# Designing a nanobody against an Arenibacter sugar isomerase

An arginine, with its long stem and positively charged tip, marks this site on dTDP-6-deoxy-3,4-keto-hexulose isomerase from Arenibacter. Here a nanobody is altered against that target, and each candidate is compared with the running best. All structures and binding effects come from computer prediction, not measurement.

Target sequence: MKGAFTIEGSSFVDQRGEIKFFNSFDMSKVVRFYEITPSSTDIIRAWQGHSFEKKWFYCHSGSFVINIVNITDHNSPATEVGPKRFELNADNPFILEVPGGNATGFKASLPHSKLMVFSNFTLEESAKDDIRFPIETWKATW

Starting nanobody: QVQLQESGGGLVQAGGSLRLSCAASGSDISDLSTGWYRQAPGKQREFVAISNARNAYSAGSVKGRFTISRDNAKNTVYLQMNSLEPEDTAVYYCNVWQGDPDYWGQGTQVTVSA

A model of the two together, with the target as the first chain:
Amino acid sequence: MKGAFTIEGSSFVDQRGEIKFFNSFDMSKVVRFYEITPSSTDIIRAWQGHSFEKKWFYCHSGSFVINIVNITDHNSPATEVGPKRFELNADNPFILEVPGGNATGFKASLPHSKLMVFSNFTLEESAKDDIRFPIETWKATW
Amino acid sequence: QVQLQESGGGLVQAGGSLRLSCAASGSDISDLSTGWYRQAPGKQREFVAISNARNAYSAGSVKGRFTISRDNAKNTVYLQMNSLEPEDTAVYYCNVWQGDPDYWGQGTQVTVSA
Repeated sequence: MKGAFTIEGSSFVDQRGEIKFFNSFDMSKVVRFYEITPSSTDIIRAWQGHSFEKKWFYCHSGSFVINIVNITDHNSPATEVGPKRFELNADNPFILEVPGGNATGFKASLPHSKLMVFSNFTLEESAKDDIRFPIETWKATW
Repeated sequence: QVQLQESGGGLVQAGGSLRLSCAASGSDISDLSTGWYRQAPGKQREFVAISNARNAYSAGSVKGRFTISRDNAKNTVYLQMNSLEPEDTAVYYCNVWQGDPDYWGQGTQVTVSA
């Protein structure tokens, strides 16, 4: 599977509060996670690519726009294929799975939004698989 | 973990050249993505050049004039700036990505006089 896709979450609500759960998320290969809280809704982080690393994105507070682009050639990426846009919102939970071979960019849509990121690579492995492209490489809607 | 120190800035006449250096310590940056950015007074920081292990990109405004390179033996990234114009006047920052986190130097001033 070469494209990004969503893993649906569910929630249970009662007088004690809410439990959000993602029982279809197979975490057996996850070895690392981190959290991003952008300083404002004006911050765009783009583009980070990976050849092999897989990442999972979960907005647990606020809202994010995430754009995903399949990298066709690391040396001369095709710009004709537009990004696929996902909106992640804490009120409608899902996890966005992004396999290797893709570049990602994101922006918070609400102040103080928090994005959890899981990875199947250690930091050392990820650093050697990291590929950066300028923000203008692909035109995206943020 | 990674500490970055830029150098090589200064005052230069239009049409001149400068070579900026970004010396890294604390970790080996040989396989890491690196970049140069600049910020002129009253403007947002803007992309100048990025170097990955496999390729490099330059901003359209500096394409053909500025070249990013590296010397892995010295753990150092360079920005060769040729045909400098007054519009290139800015503080230039080195940036290194160690996976997801990135690190910035303190910046070096480049001033291009007419």

Numbering runs sequentially along each chain rather than following an antibody scheme, and every swap is in the nanobody.

The arginine is the target's Arg132. At the start, the nanobody surrounds it with Ser33 from CDR1, Ile50 and Asn52 from CDR2, and Trp97 and Gly99 from CDR3. Nearby, the nanobody's Asp100 pairs with the target's Arg32 and Lys55.

## 1. Tyr57Val/Asp100Glu

Predicted binding is much stronger. In CDR2, Tyr57 lay against the target's Phe133 and Pro134 and hydrogen-bonded to its His74 backbone; valine only brushes Pro134. Glu100 keeps the aspartate's salt bridges to Arg32 and Lys55 and its hydrogen bonds to Tyr34 and Gln48, although it approaches the target's like-charged Glu53.

The longer acid may reach its partners more comfortably, but neither swap can be credited alone. Both enter the running best.

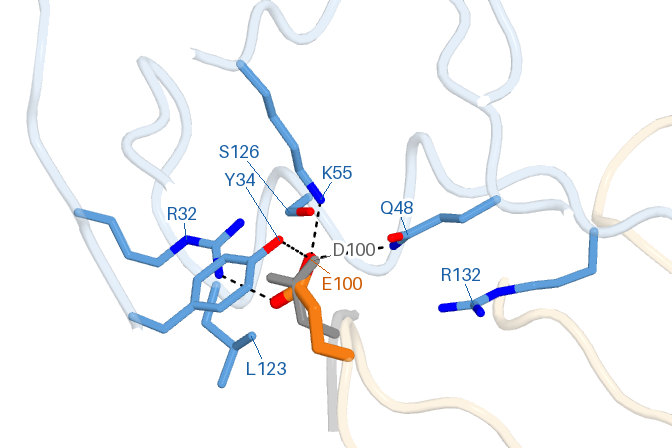
Asp100Glu near target Arg32, Tyr34, Gln48 and Lys55, with the old side chain gray, the new one orange and target residues blue. Dashes in these pictures mark polar contacts in a single prediction; the discussion ignores those that don't recur across predictions.

## 2. Ile50Leu/Asn52Arg

Computed binding goes down sharply. Leu50 still touches the target's Arg132, and Arg52 retains the contact with Ile131 and the hydrogen bond to the Arg132 backbone. The losses are nearby: the nanobody's Ser33 gives up a hydrogen bond to Asp130, and its Asn55 trades His74 for Asn75. The new shapes may displace their neighbours. Neither swap is kept.

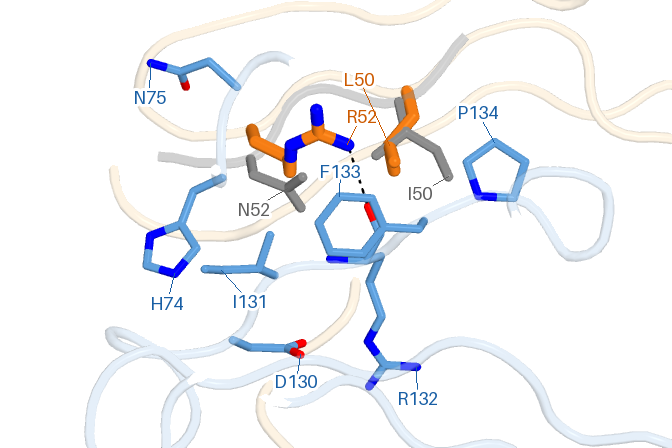
Ile50Leu/Asn52Arg beside target Ile131, Arg132 and Phe133.

## 3. Gly99Phe/Glu100Asp

The predicted effect is strongly negative, and the nanobody can no longer be placed reliably. Gly99 had hydrogen-bonded through its backbone to the target's Arg132. Aspartate was tolerated at 100 in the starting design, so suspicion falls on phenylalanine, which may crowd the loop or prevent a bend that glycine allows. Both swaps are dropped.

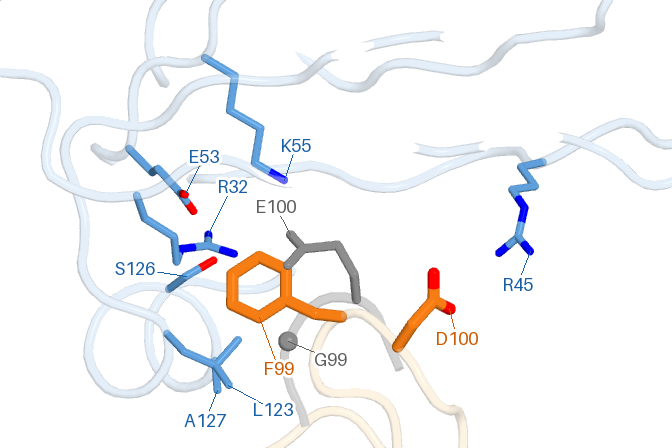
Gly99Phe/Glu100Asp laid onto the earlier pose, near target Arg32, Lys55 and Leu123.

## 4. Trp97Phe

The modelled interaction gets much weaker. Phenylalanine still meets the target's Arg132 and also touches Ala127 and Asp130, while the nanobody's Asp102 gains a salt bridge to Arg132. However, the hydrogen bonds from Gly99 to Arg132 and from Glu100 to Gln48 disappear. Tryptophan's broad ring may hold the arginine and CDR3 in a better arrangement, and it stays.

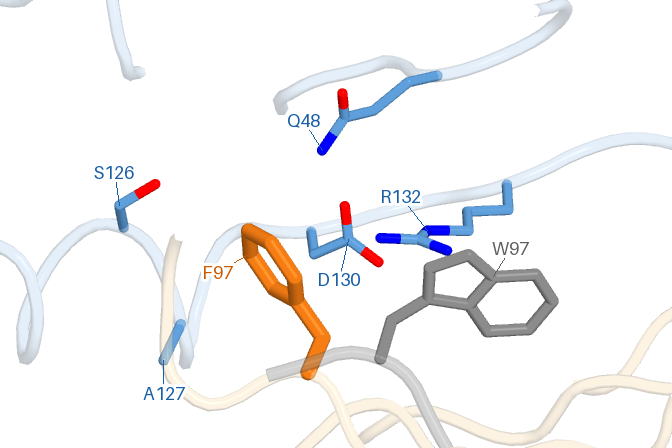
Trp97Phe among target Ala127, Asp130 and Arg132.

## 5. Ser33Arg/Ile50Phe

Predicted binding is far weaker, with no dependable binding geometry. Ser33 had hydrogen-bonded to the target's Asp130, and both original residues touched Arg132. Enlarging them together plausibly overfills this space and puts a positive charge beside the target's own. The running best is unchanged.

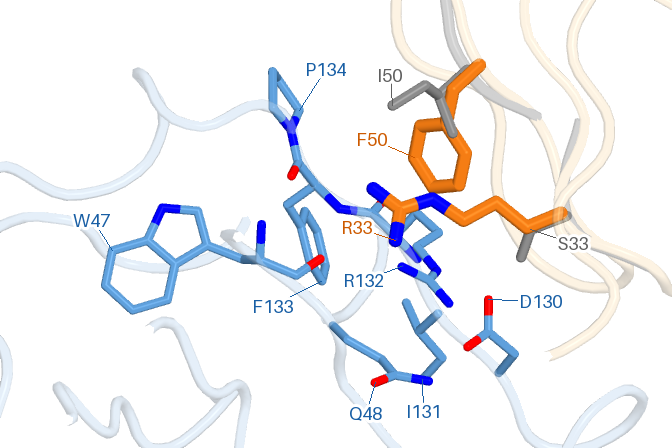
Ser33Arg/Ile50Phe laid onto the earlier pose, near target Asp130, Arg132 and Pro134.

## 6. Arg54Thr/Gln98Arg

Computed binding goes up. Position 54 in CDR2 only skims the target, near Ser51 and Asn75 before the swap and His74 and Asn75 after it. Position 98 in CDR3 grazes the target's Leu123 and Ala127 with either side chain.

These faint contacts do not explain the gain, though moving a positive charge toward the helix bearing the target's Glu124 could help. Both swaps are carried forward.

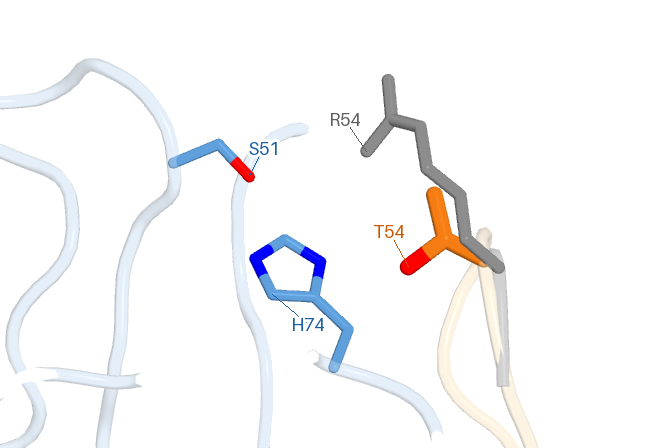
Arg54Thr near target Ser51 and His74.

## 7. Trp97Tyr

This swap has a large negative predicted effect. Tyrosine rests against the target's Arg132 as tryptophan did, so the contacts offer no clear cause. Together with the phenylalanine result, it suggests that being aromatic is not enough at this position. Trp97 is retained.

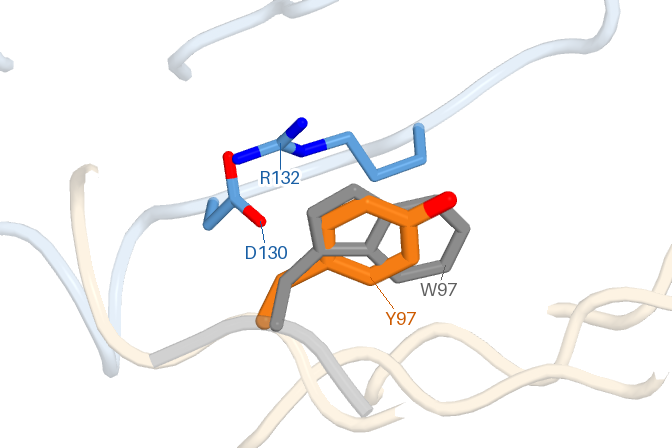
Trp97Tyr beside target Asp130 and Arg132.

## 8. Asn55Gly/Trp97Tyr

Predicted binding is much weaker, and the nanobody shifts on the target. Glycine abandons Asn55's hydrogen bond to the target's His74 backbone and its contacts with His74 and Asn75. Tyr97 now hydrogen-bonds to Ser126, but the nanobody's Ser33, Gly99 and Glu100 lose hydrogen bonds to Asp130, Arg132 and Gln48, respectively.

Since tyrosine alone is already costly, glycine's share is unclear. Neither is adopted.

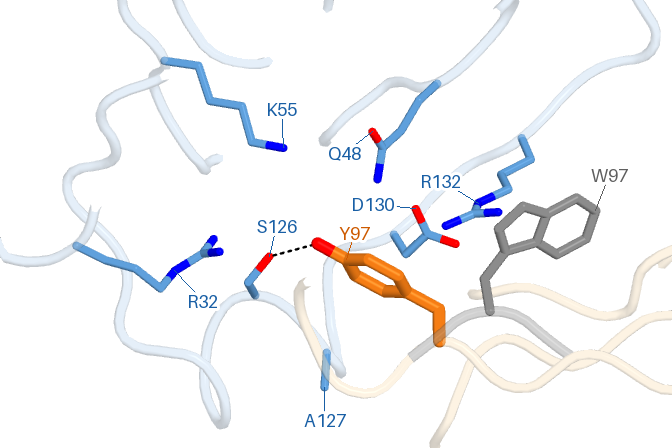
Trp97Tyr near target Ser126, Ala127, Asp130 and Arg132.

## 9. Arg98Lys/Glu100Gln

Computed binding goes down steeply. Lys98 stays at the margin, as arginine did. Gln100 still lies against the target's Tyr34 but loses the salt bridges to Arg32 and Lys55 and the hydrogen bonds to Tyr34 and Gln48. The nanobody's Gly99 also releases Arg132.

Glutamine is nearly glutamate's shape, so the missing charge is the likeliest cause. The pair is discarded.

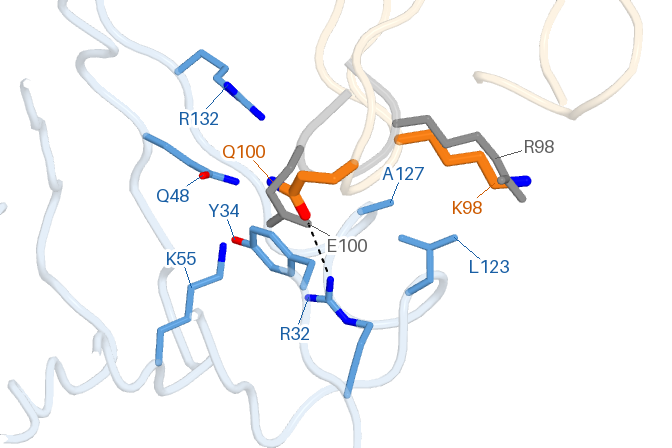
Arg98Lys/Glu100Gln near target Arg32, Tyr34, Lys55 and Leu123.

## 10. Pro101Phe

The modelled interaction gets stronger. This CDR3 proline made no lasting contact, whereas phenylalanine reaches the target's Leu123, probably covering hydrophobic surface on the helix. Glu100 loses its hydrogen bond to the target's Gln48, which therefore appears dispensable. Phe101 joins the running best.

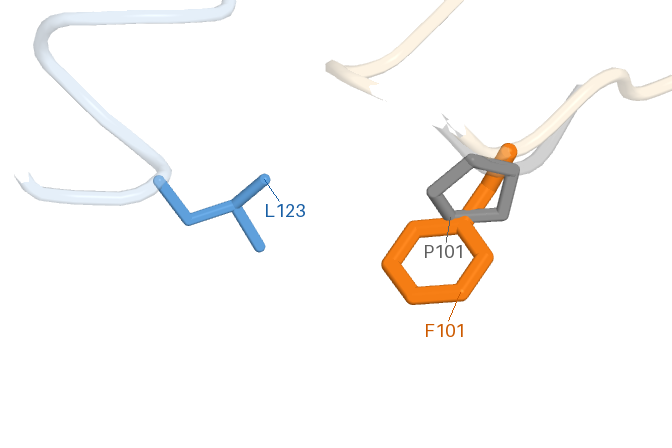
Pro101Phe beside target Leu123.

## 11. Ser33Arg/Phe101Leu

Predicted binding is weaker. Arg33 keeps serine's hydrogen bond to the target's Asp130 backbone, adds one to the Lys128 backbone and leans against Arg132. Leu101, however, fails to hold Leu123, and the nanobody's Leu32 and Val57 come away from Ala127 and Phe133. The new polar contact may not repay the lost hydrophobic ones. Neither swap is kept.

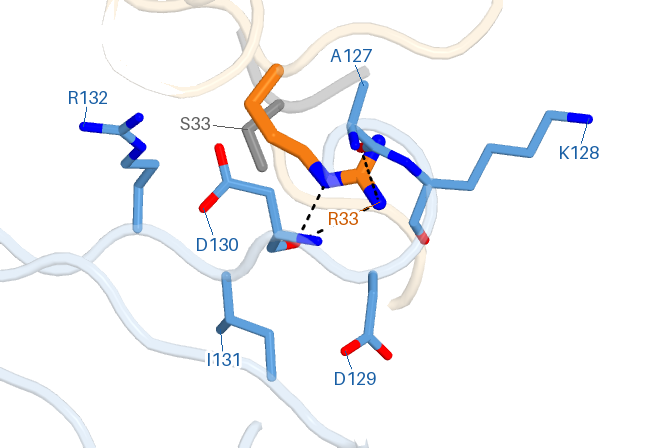
Ser33Arg near target Lys128, Asp130 and Arg132.

## 12. Val57Phe/Trp97Ser

The predicted effect is negative. Phe57 touches the target's Phe133, as valine does in the running best. Ser97 replaces tryptophan's packing against Arg132 with a hydrogen bond.

The drop is smaller than with phenylalanine or tyrosine at 97, so size alone does not explain that position. Serine's hydrogen bond may partly compensate, though the second swap clouds the comparison. Val57 and Trp97 stay.

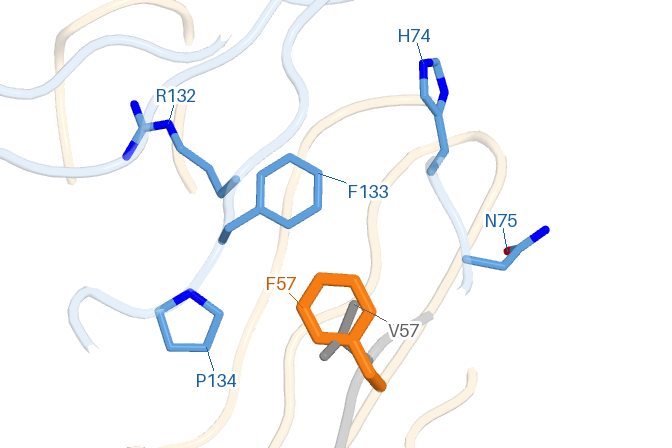
Val57Phe beside target Phe133 and Pro134.

## 13. Ile50Lys/Asp102Leu

Computed binding goes far down, and the complex has no trustworthy arrangement. Ile50 had nestled against the target's Arg132 and Phe133, whereas Asp102 in CDR3 had no persistent partner. A lysine confined beside the arginine seems the more probable problem. Both swaps are rejected.

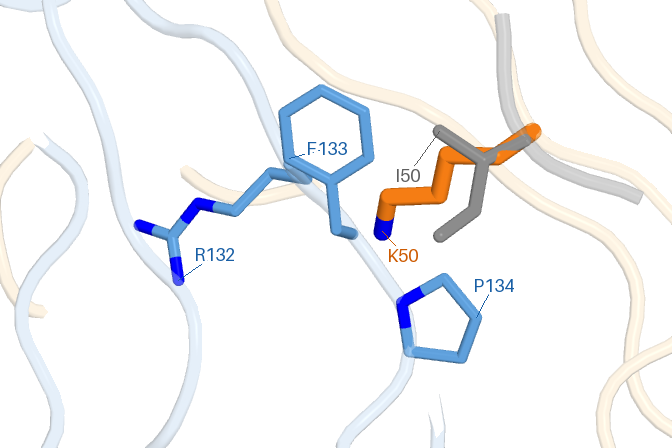
Ile50Lys laid onto the earlier pose, near target Arg132, Phe133 and Pro134.

## 14. Ile50Asp/Phe101Trp

The modelled interaction gets far weaker, and the nanobody's placement is uncertain. An acid might seem a natural partner for the target's Arg132, but position 50 also adjoins Phe133, where shedding water from a charge could be costly. Tryptophan may separately fit poorly against Leu123. The running best keeps Ile50 and Phe101.

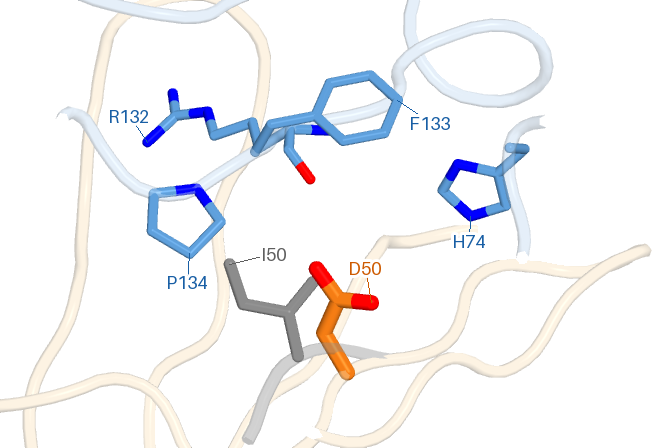
Ile50Asp near target Arg132, Phe133 and Pro134.

## 15. Asn55Ile

Predicted binding is considerably weaker. Isoleucine touches the target's His74, Asn75 and Ile131, but its side chain cannot hydrogen-bond to the His74 backbone. The nanobody's Ser33 and Asn52 also lose their backbone partners at Asp130 and Arg132, and Ile50 slides from Arg132 toward Ile131. Asn55 appears to keep this side of the interface aligned, and it is retained.

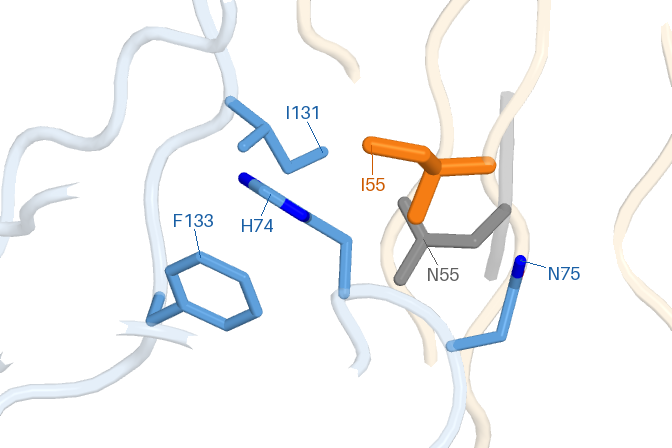
Asn55Ile among target His74, Asn75 and Ile131.

## 16. Glu100Asp/Phe101Pro

Restoring these starting residues has a strongly negative predicted effect. Asp100 keeps the salt bridges to the target's Arg32 and Lys55 and even recovers the Gln48 hydrogen bond. Pro101 only grazes Leu123, and the nanobody's Ile50 and Val57 lose Phe133.

The loss exceeds the earlier gain from Phe101 alone, hinting that glutamate's reach also matters. Neither reversal is adopted.

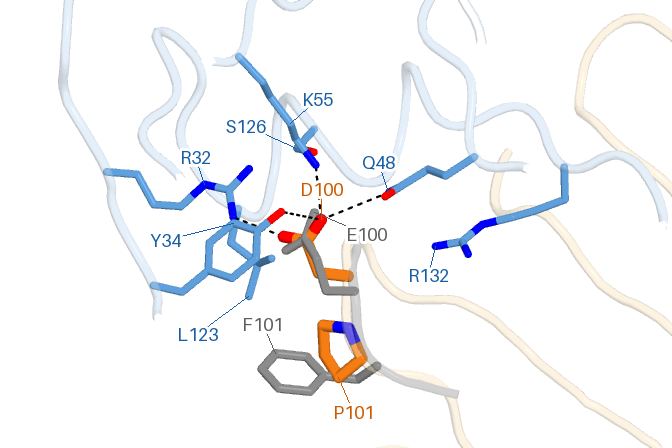
Glu100Asp/Phe101Pro near target Arg32, Tyr34, Lys55 and Leu123.

## 17. Leu32Thr/Trp97Asp

Computed binding goes down heavily, leaving no credible docked structure. The swaps remove the CDR1 leucine that touched the target's Ala127 and the ring that covered Arg132. Aspartate could attract the arginine, but might also be repelled by the target's Asp130. Their separate costs are unknown, and both are dropped.

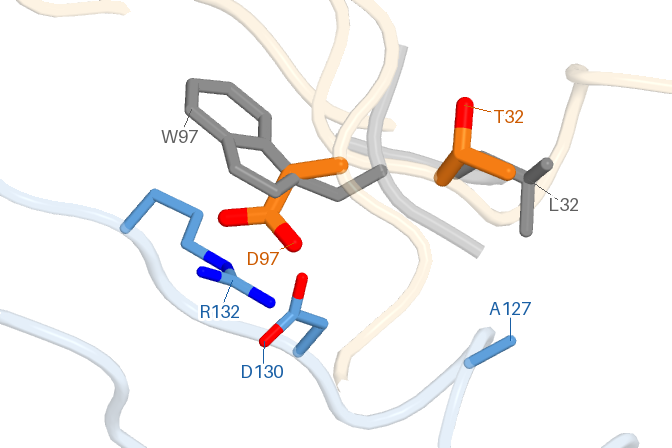
Leu32Thr/Trp97Asp laid onto the earlier pose, near target Ala127, Asp130 and Arg132.

## What this target wants from a binder

The best design overall is candidate 10, carrying Arg54Thr/Tyr57Val/Gln98Arg/Asp100Glu/Pro101Phe. Its predicted binding is much stronger than at the start, and its interface is modelled with confidence.

Final nanobody: QVQLQESGGGLVQAGGSLRLSCAASGSDISDLSTGWYRQAPGKQREFVAISNATNAVSAGSVKGRFTISRDNAKNTVYLQMNSLEPEDTAVYYCNVWRGEFDYWGQGTQVTVSA

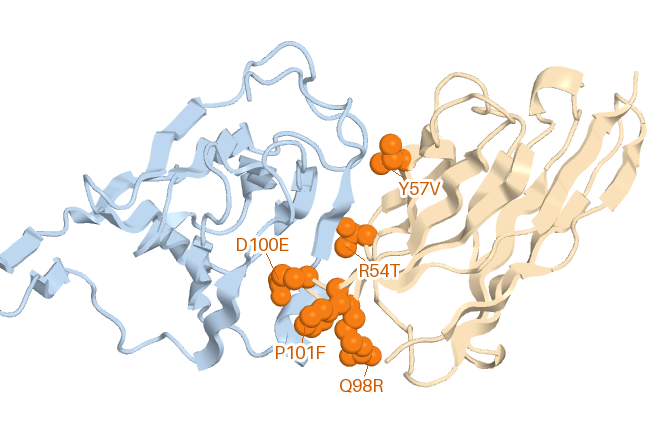
The final complex, with the target pale blue, the nanobody pale orange and side chains that differ from the start as orange spheres.

Around the target's Arg132, the predictions favor tryptophan at nanobody position 97, a compact hydrophobic isoleucine at 50 and glycine at 99. Only Trp97 was tested alone. They also favor small polar residues that bond to the target's backbone: Ser33 to Asp130, Asn52 to Arg132 and Asn55 to His74.

Position 100 appears to need an acid, preferably glutamate, for the target's Arg32 and Lys55. Phenylalanine suits position 101 against Leu123, while Leu32 and Val57 make hydrophobic contacts with Ala127 and Phe133. In the final model, the nanobody's Arg98 forms a salt bridge with the target's Glu124.

The predictions argue against charge at 50, bulk at 99, a neutral residue at 100, and replacing Trp97 or Asn55. Extra contacts seldom help these models when they come at the expense of the backbone hydrogen bonds around the target's Arg132.